The starting design was a nanobody, a small single-domain antibody, aimed at a bacterial version of NADH dehydrogenase [ubiquinone] 1 alpha subcomplex assembly factor 3. Every pose and every effect on binding described here was computed by a structure prediction model; none was measured in a laboratory.

Target sequence: MKLHRQVGNLRHNLQSYDELGFVIDGQHYHGGVLLAQDLLLHPWGPTHAGLLDREDFQPLLAAIPEVVLLGTGRRQHLDVTLLRTLRDSGLTVEAMDSAAACRTYGILLAEDRQVAAALLPISA
Starting nanobody: QVQLQESGGGLVQAGGSLRLSCAASGSISSDYSMTWYRQAPGKQREWVATMTSDGLIVYASSVEGRFTLSRDNAKNTVYLQMNSLKPEDTAVYYCNLYDERKSYWGQGTQVTVSS

In silico complex, binder last:
Amino acid sequence: MKLHRQVGNLRHNLQSYDELGFVIDGQHYHGGVLLAQDLLLHPWGPTHAGLLDREDFQPLLAAIPEVVLLGTGRRQHLDVTLLRTLRDSGLTVEAMDSAAACRTYGILLAEDRQVAAALLPISA
Amino acid sequence: QVQLQESGGGLVQAGGSLRLSCAASGSISSDYSMTWYRQAPGKQREWVATMTSDGLIVYASSVEGRFTLSRDNAKNTVYLQMNSLKPEDTAVYYCNLYDERKSYWGQGTQVTVSS
Repeated sequence: MKLHRQVGNLRHNLQSYDELGFVIDGQHYHGGVLLAQDLLLHPWGPTHAGLLDREDFQPLLAAIPEVVLLGTGRRQHLDVTLLRTLRDSGLTVEAMDSAAACRTYGILLAEDRQVAAALLPISA
Repeated sequence: QVQLQESGGGLVQAGGSLRLSCAASGSISSDYSMTWYRQAPGKQREWVATMTSDGLIVYASSVEGRFTLSRDNAKNTVYLQMNSLKPEDTAVYYCNLYDERKSYWGQGTQVTVSS
């Protein structure tokens, strides 16, 4: 899926995604990625959304974003206990399937919001 | 084109210390971030610590309190001071520099902690 071009001069341009990864600023990343202002972590995350834990989000604690978009792979995976733990640490996390996360990231970035994206590939 | 060189690895007894260096050469901005990863044999590469472009530092829980990142901007070098080393810290340590939307990797340096 190719996403519409988003204007975000100081932020990652998430251009497209496929089953195995993401195209960000002209580069293809195989597997999971963590995107924040001036930060791209790859590899990131486990092989499956059910293995996510608080440690996976630790890098974001250095500079808390307004919201974290969590792409859990092909399907939404809601772990209410994890999300509550993250909120207690100051992270507001919105979990959704990875395609929805990519689209929402583009929308929020276009609105100049302080968004981070924690993305597992669709194959996850 | 940026090149990274890790150094400072070696063999050390449990409880000992090592200091790893990651020196960047080439054209980098003043706003890079730097991350250490490690990879033990047969395991996935694991995040260790990140210094953001603003100089903020975050550590993995397994190393917090034992490892310390620092930066020497005049030398474009980041250091990982590793204290109270344990056998489970045995891995190849890689530095990653993220600058101007590009990611760069070093070749890695071996750390071996004997019991």

Residues are numbered sequentially along each chain, not by an antibody numbering scheme. In the modelled complex, the nanobody sat across a mixed surface: the target's strand residues L39, L40 and L41, the loop residues D38, H42 and P43 beside them, and a helix presenting E55, Q58, P59 and A62. The nanobody's CDR1 met the strand, with the side chain of S33 hydrogen-bonded to the backbone of D38 and T35 resting on L41. CDR2 covered the helix through L56 and V58, while the backbone of Y59 hydrogen-bonded to Q58. In CDR3, Y98 lay over the target's H12, D38, L39 and L40, and R101 formed a salt bridge with D25. Framework residues contributed too: Y37, R45 and W105 gathered around P43, and W47 sat against Q58 and P59.

The first mutant carried L56N, in CDR2. It was predicted to bind more tightly than the starting design, and N56 became part of the working design. L56 had rested on the target's A62; N56 kept that contact and added a side-chain hydrogen bond to the backbone of A62. That extra polar contact probably outweighed the loss of packing between Y37 and P43.

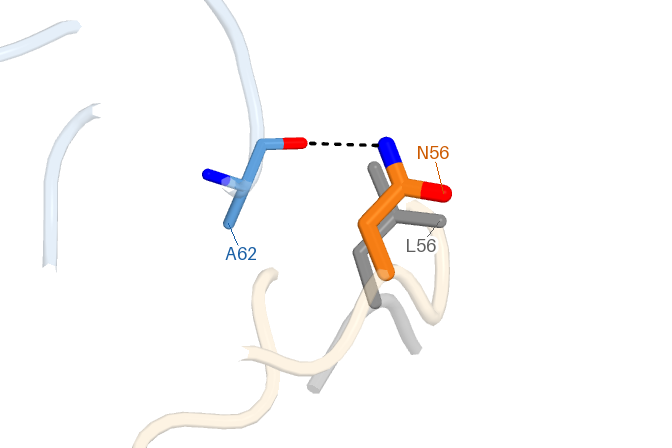
L56N beside the target's A62, with the old side chain in gray, the new one in orange and the target in blue. Each close-up shows one of several predicted models, with close polar atoms joined by dashes; the text follows the consensus of the predictions, so the two can differ.

Next came S33V, in CDR1. This substitution was predicted to be severely damaging, so S33 stayed. The serine side chain had been hydrogen-bonded to the backbone of D38, and with valine the model no longer settled on a reliable placement. Valine cannot form that bond and is also larger than serine; either difference may have mattered.

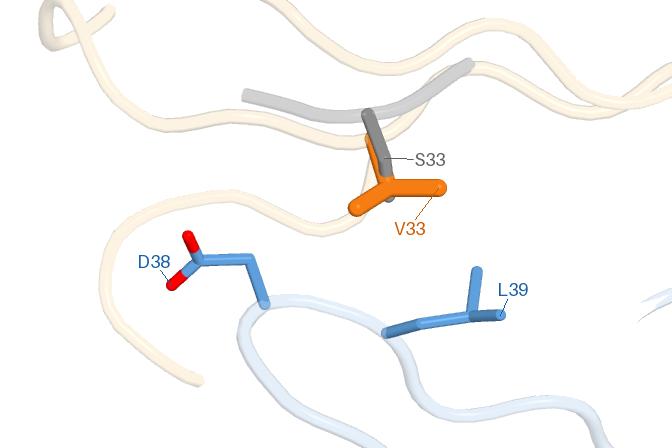
S33V laid onto the earlier design's pose, near the target's D38 and L39.

A double mutant followed, T52L+S103L, joining a change in CDR2 to one in CDR3. It was predicted to bind far more weakly, and neither substitution was kept. T52 had only grazed A62, and S103 had no lasting contact with the target, so there was little to lose at either position. No dependable pose emerged, and the old contacts don't explain why.

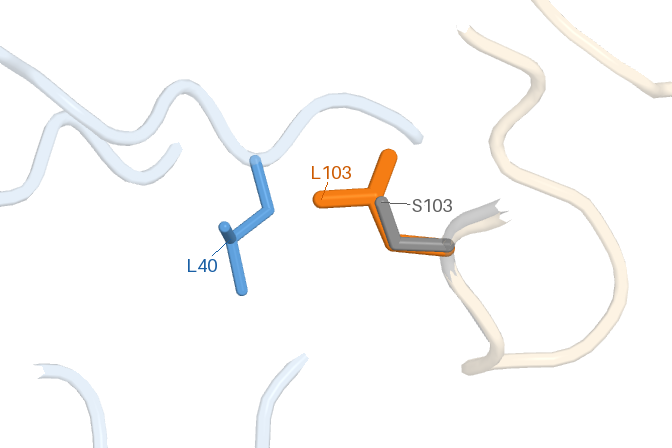
S103L, from the mutant T52L+S103L, laid onto the earlier design's pose near the target's L40.

S103L was then tried alone. It too was predicted to bind far more weakly, leaving the working design unchanged. Again the model gave no trustworthy placement, so leucine at 103 was enough to upset this version of the nanobody without any help from T52L. Since S103 had no steady partner on the target, the cause remains unclear.

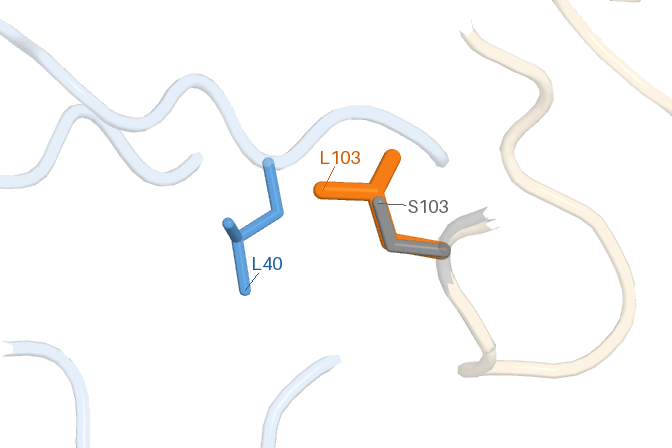
S103L alone, laid onto the earlier design's pose near the target's L40.

The next mutant, S33T+E100N, returned to CDR1 and added a change in CDR3. The pair was predicted to be severely damaging and was dropped. Threonine keeps the hydroxyl that serine used to reach the backbone of D38, yet the predicted placement was still unreliable. The extra bulk of threonine may have been unwelcome, but E100N, at a position without a steady target contact, cannot be cleared of blame.

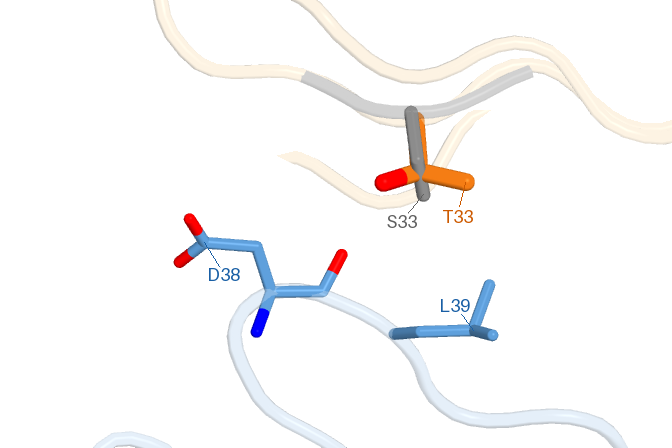
S33T, from the mutant S33T+E100N, laid onto the earlier design's pose near the target's D38 and L39.

T35I+Y98R changed CDR1 and CDR3 together. Binding was predicted to be far weaker, and the working design kept both original residues. T35 had rested on L41, while Y98 had hydrogen-bonded to H12 and covered D38, L39 and L40. The mutant had no convincing pose. A charged arginine is a poor replacement for an aromatic ring over two leucines, which may be part of the reason, though the pair doesn't separate its effect from that of T35I.

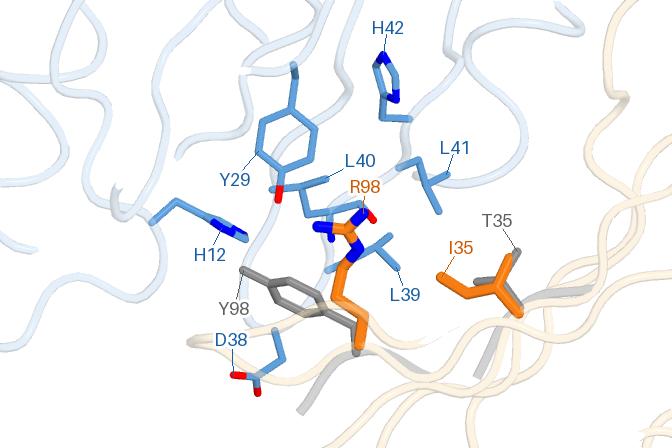
T35I and Y98R laid onto the earlier design's pose, among target residues including H12, D38, L39, L40 and L41.

V58S, in CDR2, was made alone. The substitution was predicted to be severely damaging, and V58 remained. This valine had sat against the target's Q58, P59 and A62, and the model could not place the serine version with any assurance. Serine is smaller and more polar, so it probably offered too little greasy surface to the helix.

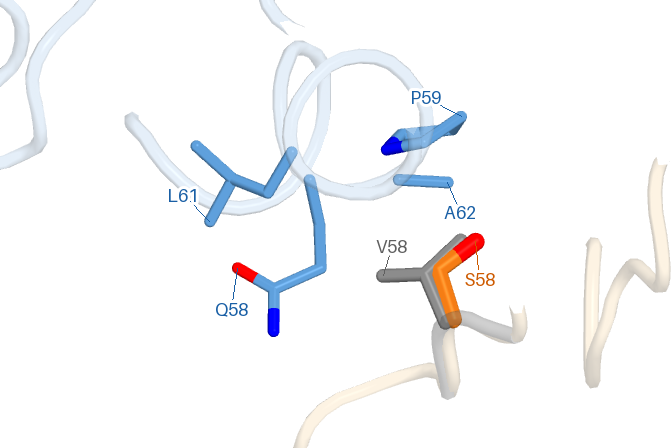
V58S laid onto the earlier design's pose, near the target's Q58, P59 and A62.

In D31S+Y98L, one substitution fell in CDR1 and the other in CDR3. The mutant was predicted to bind much more weakly, and it was not carried forward. L98 still touched H12, L39 and L40, but the hydrogen bond to H12 and the contact with D38 were gone. Leucine has neither the ring nor the hydroxyl of tyrosine, a plausible reason for the loss. D31S merely traded a marginal contact with D38 for one with V7, though its share in the result was not isolated.

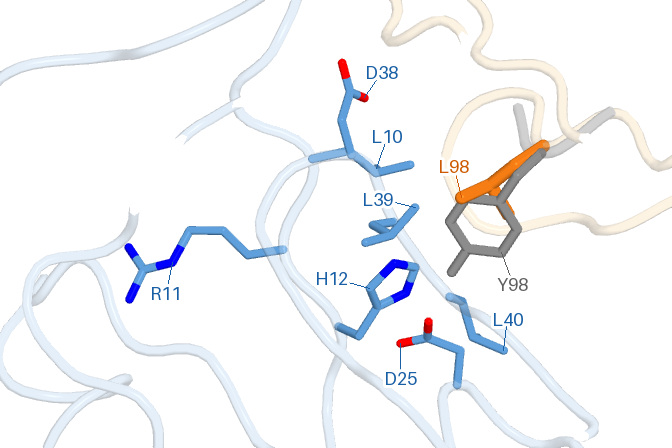
Y98L, from the mutant D31S+Y98L, near target residues including H12, D38, L39 and L40.

T52L reappeared in T52L+R101G, this time paired with a CDR3 change. The mutant was predicted to bind more tightly, and both substitutions joined the working design. L52 now packed against L39, A62 and A63, where T52 had scarcely reached A62. G101 gave up the salt bridge to D25, but Y98 gained a hydrogen bond to that same aspartate. The new greasy contacts of L52 may have repaid the lost charge pairing, although the two substitutions were not tested apart.

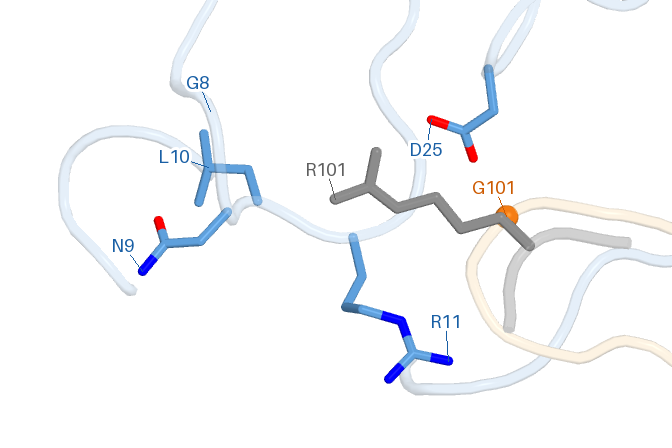
R101G, from the mutant T52L+R101G, near target residues including D25 and R11.

On this new background, S103L returned in I57K+S103L. The pair was predicted to be advantageous, and the working design took on both K57 and L103. Here L103 packed against Y29 and L40, where S103 had only skimmed Q27 and Y29. K57, like I57 before it, was at the edge of A62. The greasy contact made by L103 is the likelier source of the gain, but the pair leaves that unproven. Y98 meanwhile lost its hydrogen bond to D25 and its contact with H12.

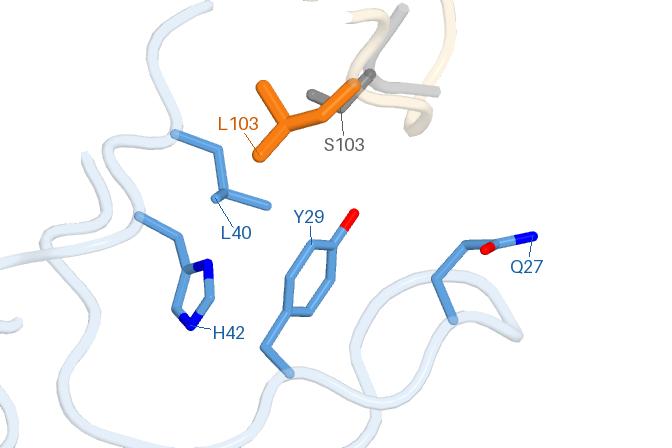
S103L, from the mutant I57K+S103L, near the target's Q27, Y29, L40 and H42.

Y98L was tried again in Y98L+K102V, both in CDR3. This mutant was predicted to bind more weakly, though the drop was not among the largest, and the working design stood. L98 covered D38, L39 and L40 just as Y98 had, and even touched H12. Position 102 had no steady target contact before or after. The listed contacts therefore do not account for the decline.

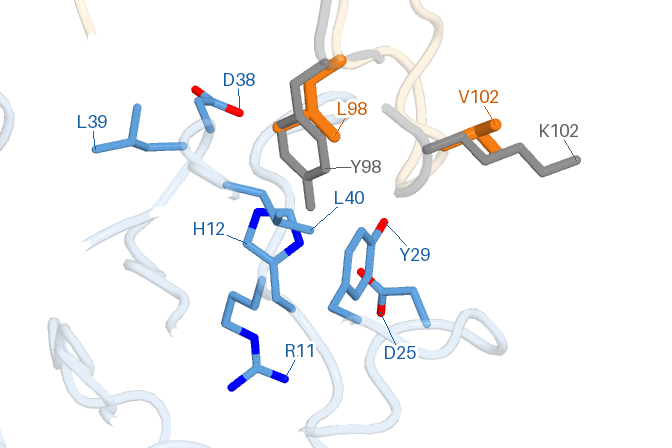
Y98L and K102V near target residues including H12, D38, L39 and L40.

V58T+Y59F placed two neighboring substitutions in CDR2. The result was predicted to be far weaker binding, so V58 and Y59 were retained. V58 had been packed against Q58, P59 and A62, and the backbone of Y59 had hydrogen-bonded to Q58. No reliable pose survived. Threonine is close to valine in size but more polar, which may suit this greasy contact less well; the part played by Y59F is unknown.

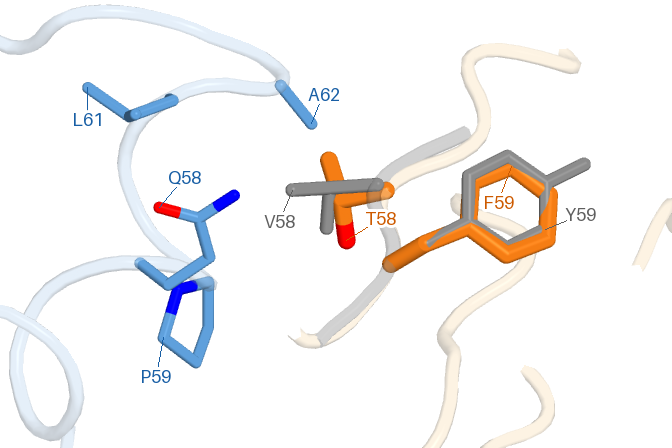
V58T and Y59F laid onto the earlier design's pose, near the target's Q58, P59 and A62.

K102V was next tested without a partner. On its own it was predicted to be severely damaging, and K102 stayed in place. Lysine had no steady contact with the target, yet the model lost confidence in how the valine version would sit. Nothing at the interface explains this, especially as the same substitution had kept a pose when combined with Y98L.

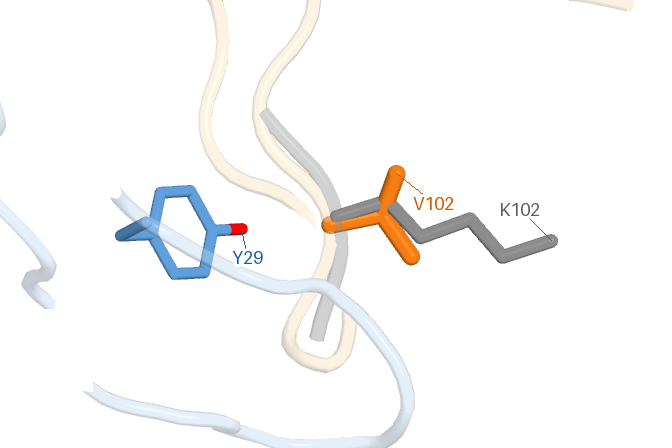
K102V laid onto the earlier design's pose, near the target's Y29.

T35V+L103A altered CDR1 and CDR3. The mutant was predicted to bind far more weakly, and the working design kept T35 and L103. V35 still rested on L41, as T35 had. A103, however, only brushed Q27 and Y29, whereas L103 had packed against Y29 and L40. Alanine is probably too small to fill that space, though T35V may also have contributed.

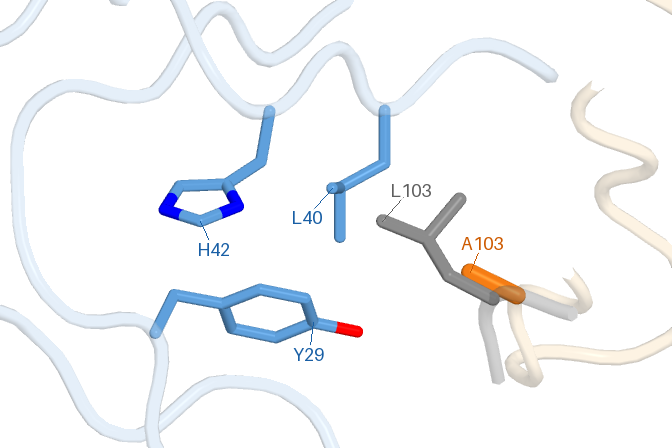
L103A, from the mutant T35V+L103A, near the target's Y29, L40 and H42.

N96Y+Y98F put two aromatic residues into CDR3. It was predicted to bind far more weakly and was set aside. The nanobody moved to a different pose: Y96 met T92, and F98 met L69, E94 and M96 instead of D38, L39 and L40. Phenylalanine keeps the ring but not the hydroxyl of tyrosine, so a ring alone was apparently not enough to hold the original site in this pair.

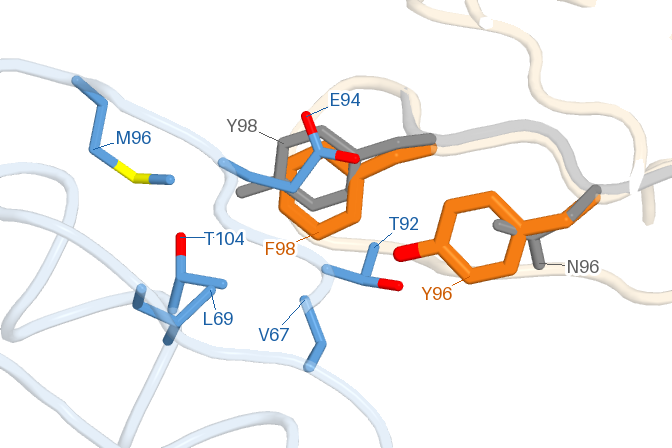
N96Y and Y98F in the new pose, with the old binder laid onto it, near target residues including L69, T92, E94 and M96.

L52W+Y59N changed CDR2 once more. The pair was predicted to be severely damaging, and L52 and Y59 were kept. L52 had packed against L39 and A62, and the backbone of Y59 had hydrogen-bonded to Q58; the mutant had no dependable placement. Tryptophan is much larger than leucine and may not have fitted, but Y59N could equally have been at fault.

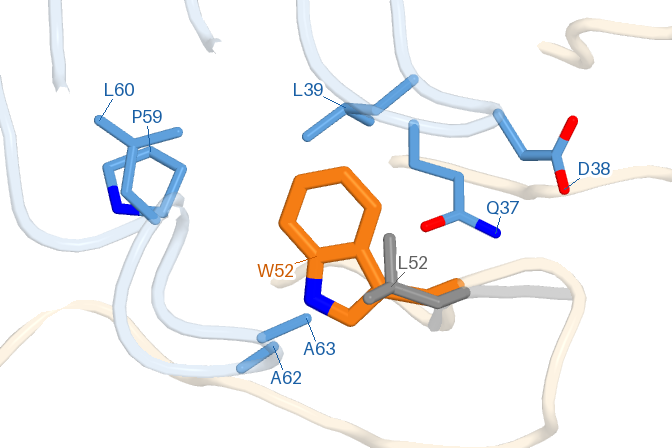
L52W, from the mutant L52W+Y59N, laid onto the earlier design's pose near target residues including L39, P59, A62 and A63.

The best design overall was therefore the one carrying T52L, L56N, I57K, R101G and S103L, predicted to bind far more tightly than the starting nanobody.

Final nanobody: QVQLQESGGGLVQAGGSLRLSCAASGSISSDYSMTWYRQAPGKQREWVATMLSDGNKVYASSVEGRFTLSRDNAKNTVYLQMNSLKPEDTAVYYCNLYDEGKLYWGQGTQVTVSS

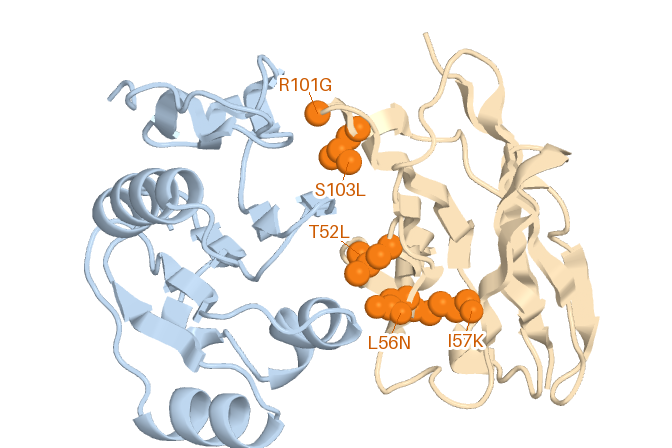
The whole final complex, with the target in pale blue, the binder in pale orange and the side chains that differ from the start as orange spheres.

What this target wants, as far as the predictions go, is a greasy surface edged with well-placed polar groups. They favor leucine at 52, against L39 and A62, and asparagine at 56, bonded to the backbone of A62. At 58 they favor valine over serine, and probably over threonine. Leucine at 103 looks useful against Y29 and L40, but only in the later background; in the earlier one it was damaging.

Small, polar S33 is best left alone: valine failed there, and threonine failed alongside another change. Tyrosine at 98 outdid arginine, leucine and phenylalanine, always in paired mutants, so it is a sensible default rather than a proven need. The salt bridge from R101 to D25 appears dispensable when L52 is present. K102 deserves caution despite touching nothing steadily. Y37, R45, W47 and W105, which frame P43 and the helix, were never varied, so their contacts are a reason to keep them, not evidence that they are essential.